# Reading the interface of a minibinder for a polyketide cyclase

The starting design is a 74-residue minibinder that lays two helices against a polyketide cyclase from Micrococcaceae. All structures and binding outcomes here are computational estimates, and none has been measured.

Target sequence: METFSALEDEIVVHLPTGRVWELLTDWAAAPAWLPGVDEMHVNGPVGPGQELTYVAGGHERQYTLSTFDPGHGLTMVNGTDDSDLRVEYGYLLLPDGDWTRVQLRVAVRSVQDLHDEAVDLATALADAEAAQLEEFRAYAEKAP

Starting design: KRKRIHTPAQLRTSRRNVRRLKALRRIFRRLVAREGRAYRASGGRPPAARRLAKAKDLISMVIFFLALFQRAYQ

In silico complex, binder last:
Amino acid sequence: METFSALEDEIVVHLPTGRVWELLTDWAAAPAWLPGVDEMHVNGPVGPGQELTYVAGGHERQYTLSTFDPGHGLTMVNGTDDSDLRVEYGYLLLPDGDWTRVQLRVAVRSVQDLHDEAVDLATALADAEAAQLEEFRAYAEKAP
Amino acid sequence: KRKRIHTPAQLRTSRRNVRRLKALRRIFRRLVAREGRAYRASGGRPPAARRLAKAKDLISMVIFFLALFQRAYQ
């Protein structure tokens, strides 16, 4: 498996870490700050291995929480251990005084046979996710 | 937010959507061609179940990202 870093980004959200965590993990509200996502469904108990169903334009993908550390961070994975191509979204929350520093890491993992496709996908994700943290902050700081 | 005016950031994001959709369509074309080559190399035999499942997974992922990024600017 090869790994391609698509994006590493960071932003300061002007809210305490606990509140940022609540907003980040409010799955039903995800469409409010992820405009391409129509629905997000939670399947089973909260924690590592929890599955999330993303719905966009009538298409579904299962994401799995491969890491889940309440108040501190999580990793969502599109794909399984048997997939030849996987996309990983890692969020880390760090206190910054009374506010929260949010780090986002987006990576593509692939078998060597799909190297060119993985490079293209990572490039597309770099463009697509570039504004994600800015959109999250705008959403989060407008919430009452 | 009472008014729909495209900001410079929204216009830049629109141009990025065109580029990422082209990249995803290129990936889709390559995956289809890959399956076509395998089919011809086998003499026209259907793929084994595991290979078919992997191909479906890849195509499903790419179609999902196409739908996701196309809808971001509806």

Binder helix 1 runs along the target helix bearing E117, D120 and A124. Helix 2 crosses the target's strands, presenting M61, F64 and F65 between charged side chains at either end. Each mutant is compared with the parent sequence, the best design so far, and every swap is in the binder.

## The ends of the helices

F65->Y + L68->S is predicted to be harmless. Tyrosine keeps the ring's contacts with target V87, L121 and L125 and adds hydrogen bonds to target N78 and Y89. Serine trades leucine's nonpolar contacts for a hydrogen bond to the target G36 backbone. With no net gain, neither swap is kept.

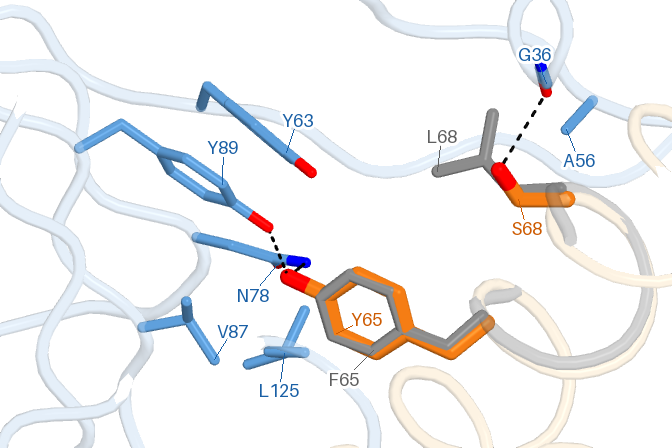
F65->Y + L68->S near target G36, N78 and Y89, with old side chains gray, new ones orange and target residues blue. Only one of the repeated predictions is pictured each time, with dashes for its possible hydrogen bonds; the discussion ignores those that don't recur across predictions.

R34->H is predicted to be harmful. Arginine forms a salt bridge with target D113 and rests against target L114, whereas histidine holds no lasting contact. It probably lacks the necessary reach and charge.

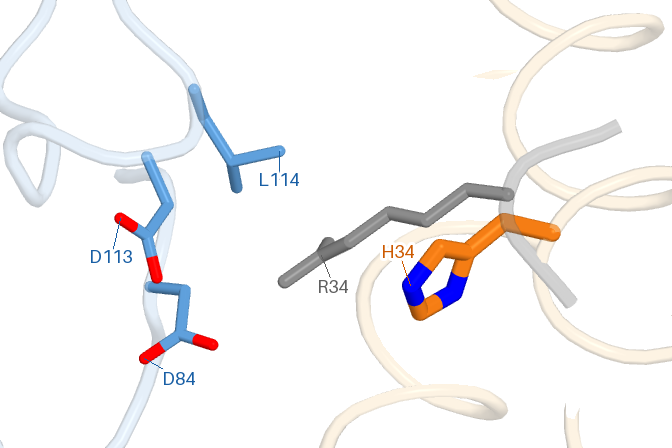
R34->H beside target D113 and L114.

For K54->Y + L68->F, the prediction is severe harm. Lysine's salt bridge to target D84 and hydrogen bond to the target D82 backbone give way to simple contact with D82. Phenylalanine meets target G36, V37 and A56, as leucine does. Lost charge pairing or added bulk could be responsible, but the pair cannot separate them.

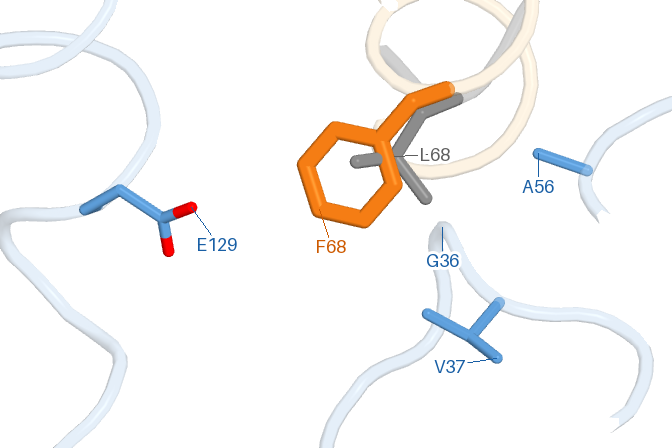
L68->F beside target G36, V37 and A56.

F65->L + F69->Y comes out as harmless in the prediction. Leucine only grazes the site that binder F65 fills, while tyrosine stays against target L125 and A128 and gains a hydrogen bond to target E129. The effects may offset each other, or both may be small.

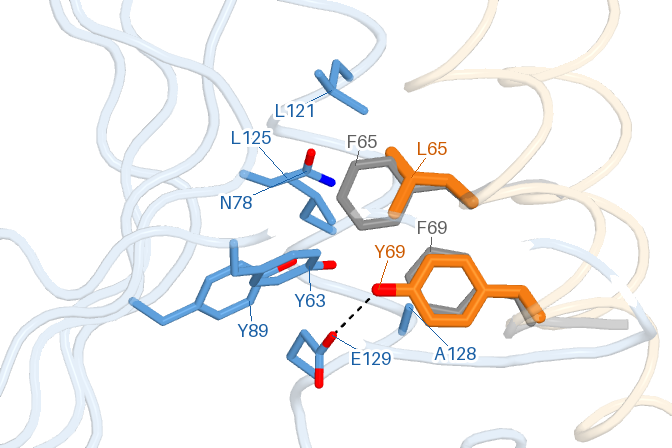
F65->L + F69->Y near target L121, L125, A128 and E129.

Harm is predicted for R34->W. Tryptophan loses arginine's hold on both target D113 and L114, suggesting that bulk is no substitute for a flexible, positively charged side chain here.

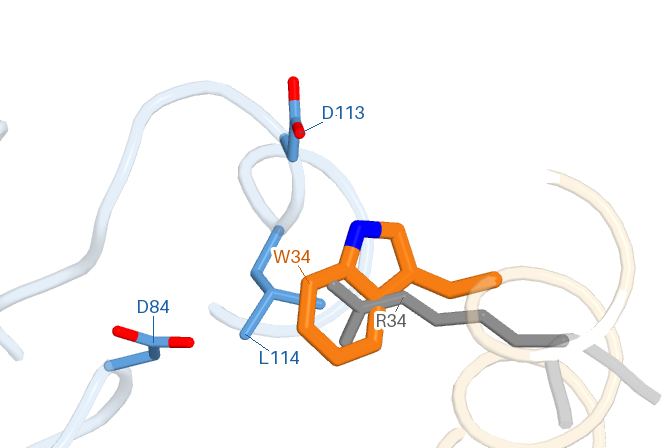
R34->W beside target D113 and L114.

## The strand face and its rim

D57->T + L58->F is predicted to be very harmful. In the parent sequence, aspartate forms a salt bridge and a backbone hydrogen bond with target R61 and also bonds to target S83, while leucine lies against target D84, L85 and L114. The mutant cannot be placed reliably on the target, so its contacts are unknown and neither swap can be blamed alone.

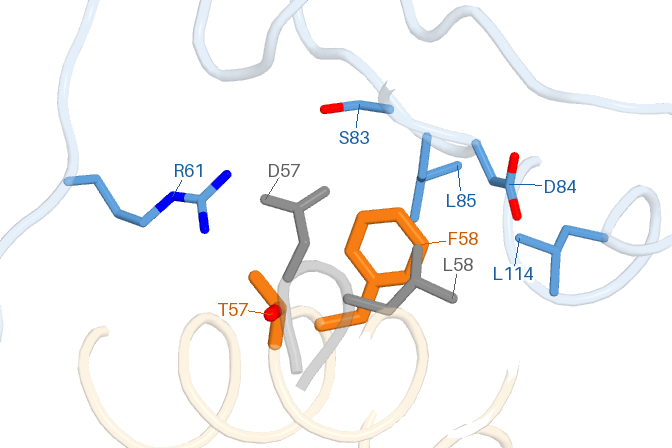
D57->T + L58->F laid onto the parent sequence's pose, near target R61, S83 and L85.

The prediction for F64->H is harmful. Phenylalanine nestles among target Y54, A56, H59, R61 and Y63. Histidine hydrogen-bonds to Y63 but leaves A56 and H59, and binder K54 and M61 also lose contacts. A smaller, more polar ring seems to fill this site poorly.

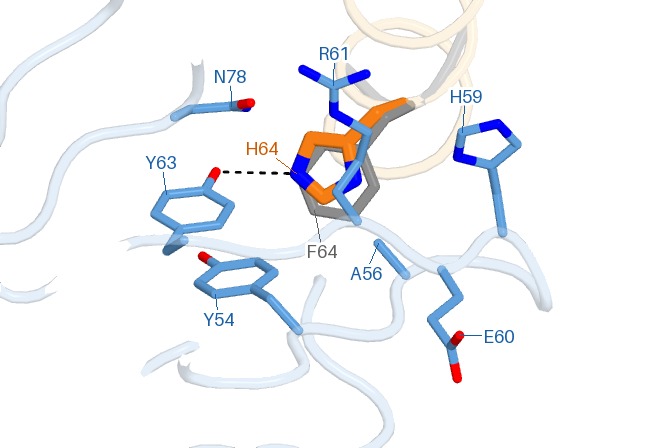
F64->H among target Y54, A56, H59, R61 and Y63.

F64->Y is expected to be harmless. Tyrosine retains target Y54, A56, R61 and Y63, although it too leaves H59. The comparison with histidine suggests that a large, mostly nonpolar ring matters more than that particular contact.

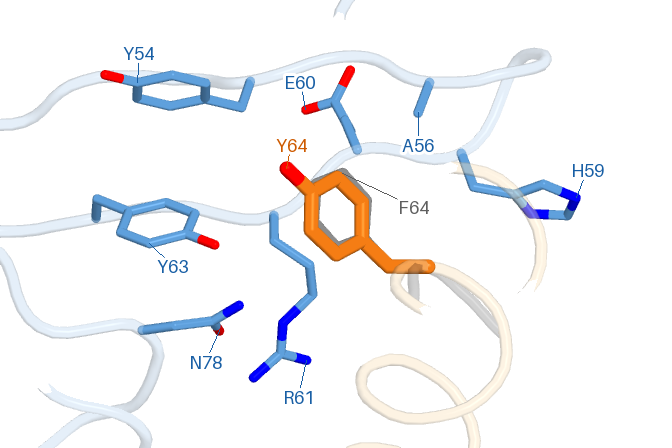
F64->Y among target Y54, A56, H59, R61 and Y63.

R34->E registers as harmful in the prediction. The contacts with target D113 and L114 disappear, and glutamate may be repelled by the aspartate. A new salt bridge between binder R30 and target E117 evidently does not compensate. The starting design remains the parent sequence.

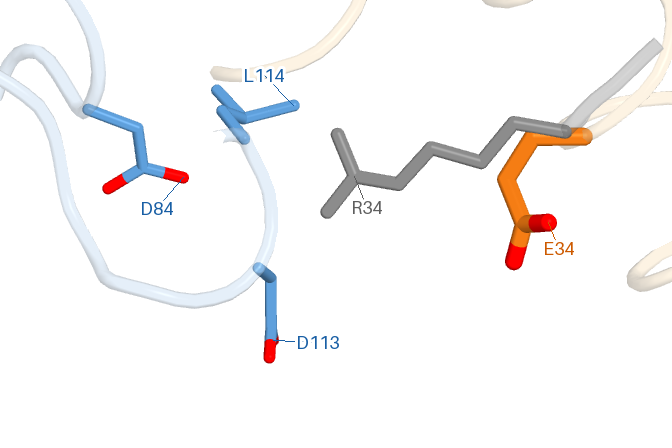
R34->E near target D84, D113 and L114.

## The middle of helix 2

M61->L + F65->Y is predicted to be neutral. Leucine takes over methionine's contacts with target R61, N78 and L85, consistent with their similar size and nonpolar character. Tyrosine again bonds to target N78 and Y89, this time losing touch with target L121.

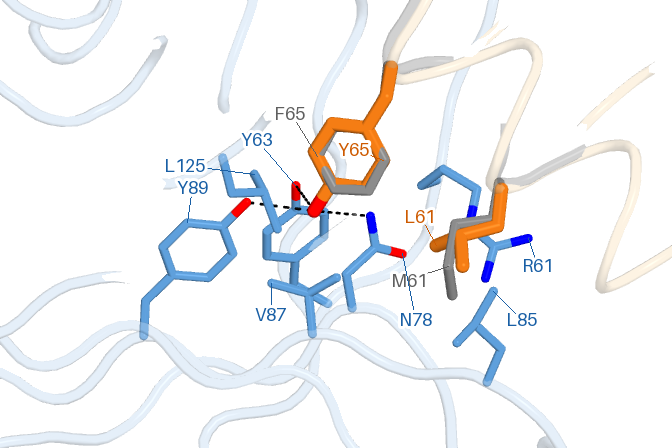
M61->L + F65->Y near target R61, N78, L85 and Y89.

With L31->A + M61->L, the predicted effect is harmless. Binder L31 only brushes target L114, so alanine has little to lose, and the new leucine still meets target R61 and L85. Binder R34 loses its salt bridge to target D113 as binder R30 gains one to target D116, so the R34 bridge appears dispensable in some settings.

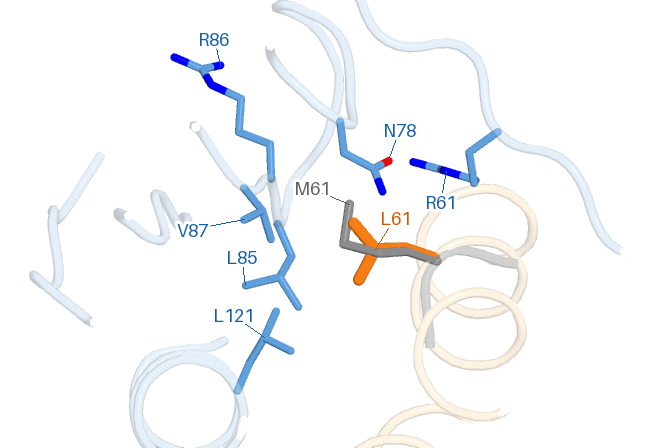
M61->L beside target R61, N78 and L85.

On its own, F65->Y is predicted to make no real difference. The ring stays against target V87, L121 and L125 while its hydroxyl bonds to target N78 and Y89. Such bonds may merely repay the cost of taking a polar group out of water.

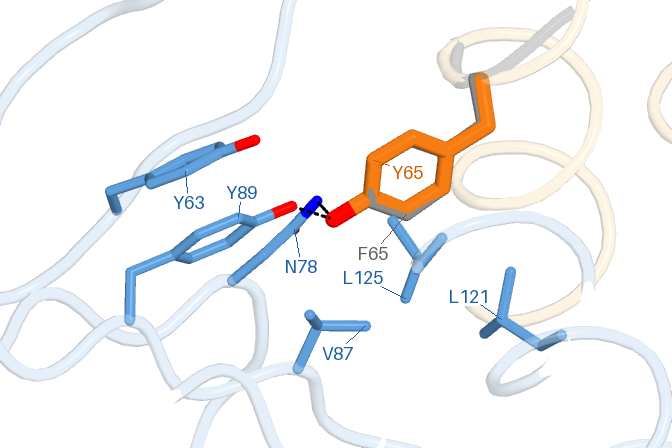
F65->Y among target N78, V87, Y89 and L125.

M61->T is expected to be strongly harmful. Threonine hydrogen-bonds to target R61 but gives up methionine's fit against target R61, N78 and L85. Binder D57 and S60 also lose hydrogen bonds to that arginine. Since leucine is tolerated, the position probably needs enough nonpolar bulk to fill the space and steady the neighboring polar network.

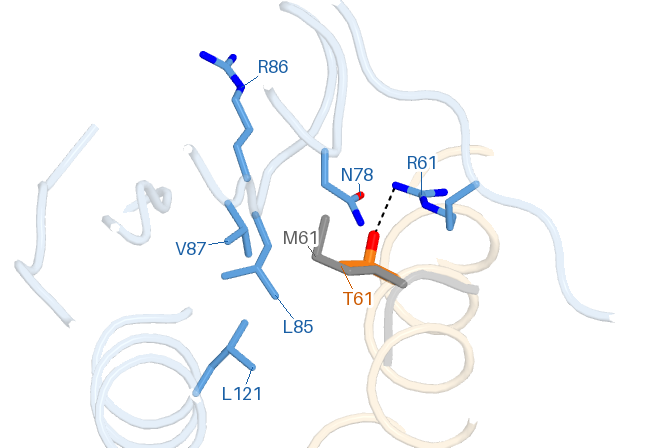
M61->T beside target R61, N78 and L85.

The prediction rates L58->V + F65->L as harmless. Valine keeps target L85 and L114 but no longer reaches target D84, and leucine at 65 only skims target N78 and L121. Both positions seem to tolerate smaller nonpolar side chains. The parent sequence is still unchanged.

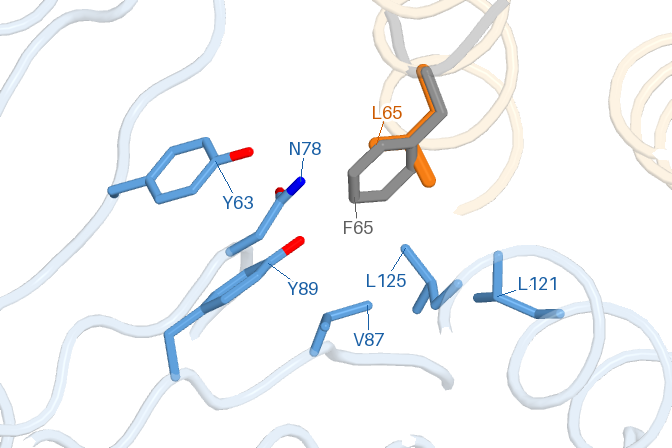
F65->L near target N78, V87 and L121.

I59->L is predicted to be very helpful, and this mutant becomes the parent sequence. Neither side chain makes lasting contact with the target, so direct contacts do not explain the gain.

The changes appear on helix 1. Binder T13 meets target D127, and binder N17 lies against target A124 and hydrogen-bonds to D127. Meanwhile, binder R20 leaves target A124 and A128, and binder R26 loses its salt bridge to target D120. Leucine branches farther from the backbone than isoleucine and generally suits helices better, so it may alter how the binder's helices settle together.

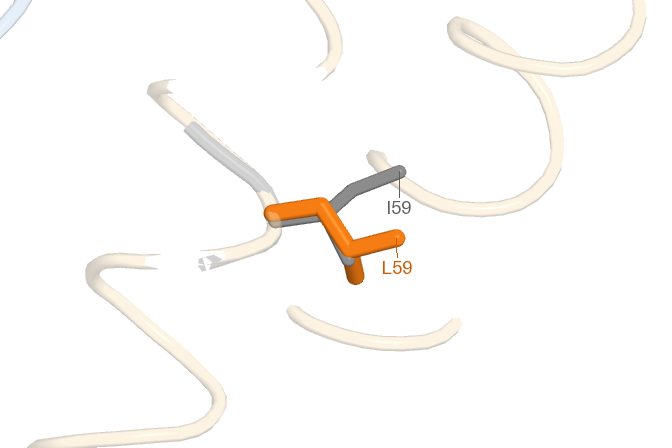
I59->L, with no target residue near enough to be drawn.

## The flanks of the interface

T13->I is predicted to be harmless relative to the new parent sequence, and is not kept. Either side chain touches target D127, suggesting that the threonine hydroxyl contributes little. Binder F28 loses contact with target L114 at no evident cost.

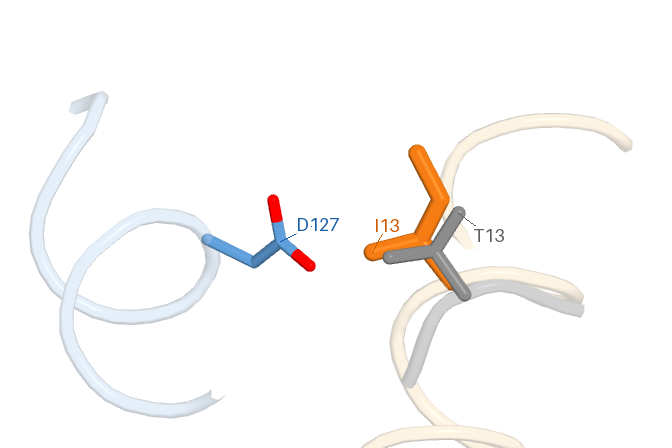
T13->I beside target D127.

For L58->K + F69->L, the predicted effect is helpful, and both swaps are carried forward. Lysine preserves the contacts with target D84, L85 and L114 and adds a salt bridge to D84. Its hydrocarbon stem and charged tip plausibly suit this mixed patch.

At 69, leucine keeps target A128, leaves target A124 and L125, and meets target D127. Elsewhere, binder K1 gains hydrogen bonds to the backbone of target P31 and L34, while binder T13, L68 and R71 lose contacts. Neither swap is tested alone, so the credit belongs to the pair.

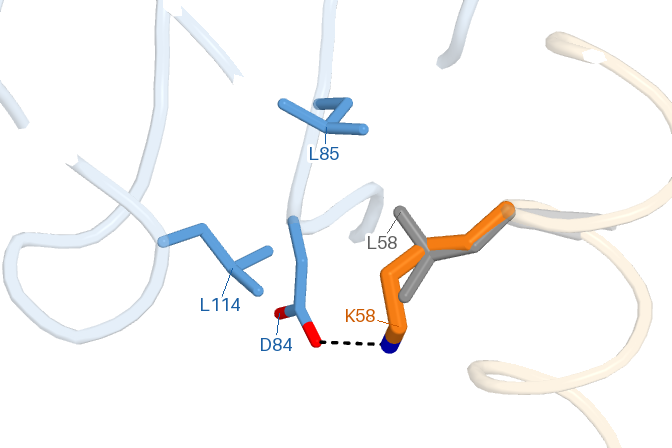
L58->K beside target D84, L85 and L114.

A67->G is expected to be harmless, but brings no gain and is not adopted. Alanine rests on target A56, whereas glycine only brushes target A56 and G57. Binder L68 regains contact with A56, which may make up for the missing methyl group.

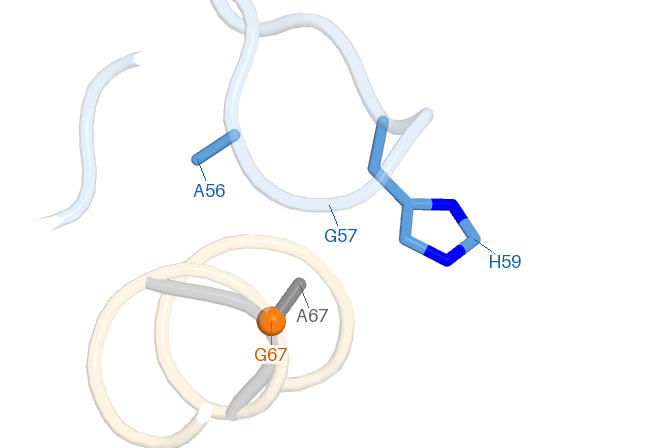
A67->G near target A56, G57 and H59.

## The whole interface

The best design carries L58->K + I59->L + F69->L and is predicted to bind far better than the start.

Final sequence: KRKRIHTPAQLRTSRRNVRRLKALRRIFRRLVAREGRAYRASGGRPPAARRLAKAKDKLSMVIFFLALLQRAYQ

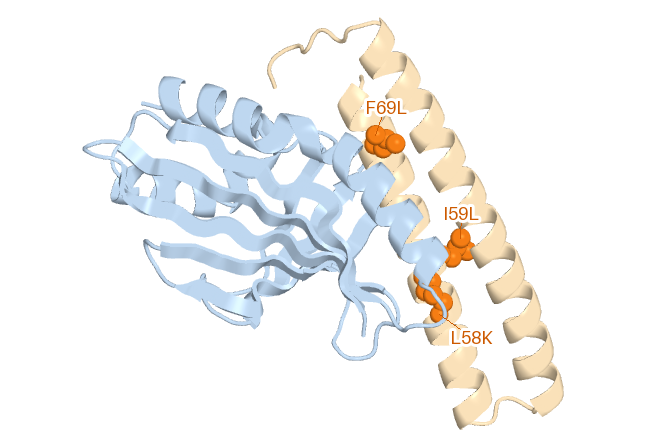
The final complex, with the target pale blue, the binder pale orange and side chains that differ from the start as orange spheres.

The predictions favor a nonpolar center on helix 2. Binder position 61 suits methionine or leucine against target R61 and L85, and position 64 suits phenylalanine or tyrosine beside target Y54 and Y63. Position 65 is more permissive, accepting tyrosine or, in paired swaps, leucine.

Around this center, the favored design matches charges: binder D57 with target R61, binder K54 and K58 with target D84, and binder R71 with target D38. Leucine is preferred at 59, away from the target, and accompanies K58 at position 69. Helix 1 now engages through binder N17, R20, L21, L24 and F28, while binder R2 and R4 pair with target E135. Arginine is the best residue tried at binder position 34 in the starting pose, although it lies outside the final interface.

The predictions argue against smaller polar side chains at binder positions 61 and 64, even when they offer a hydrogen bond. They also disfavor the paired swaps that remove the charge of binder K54 or D57 while adding aromatic bulk.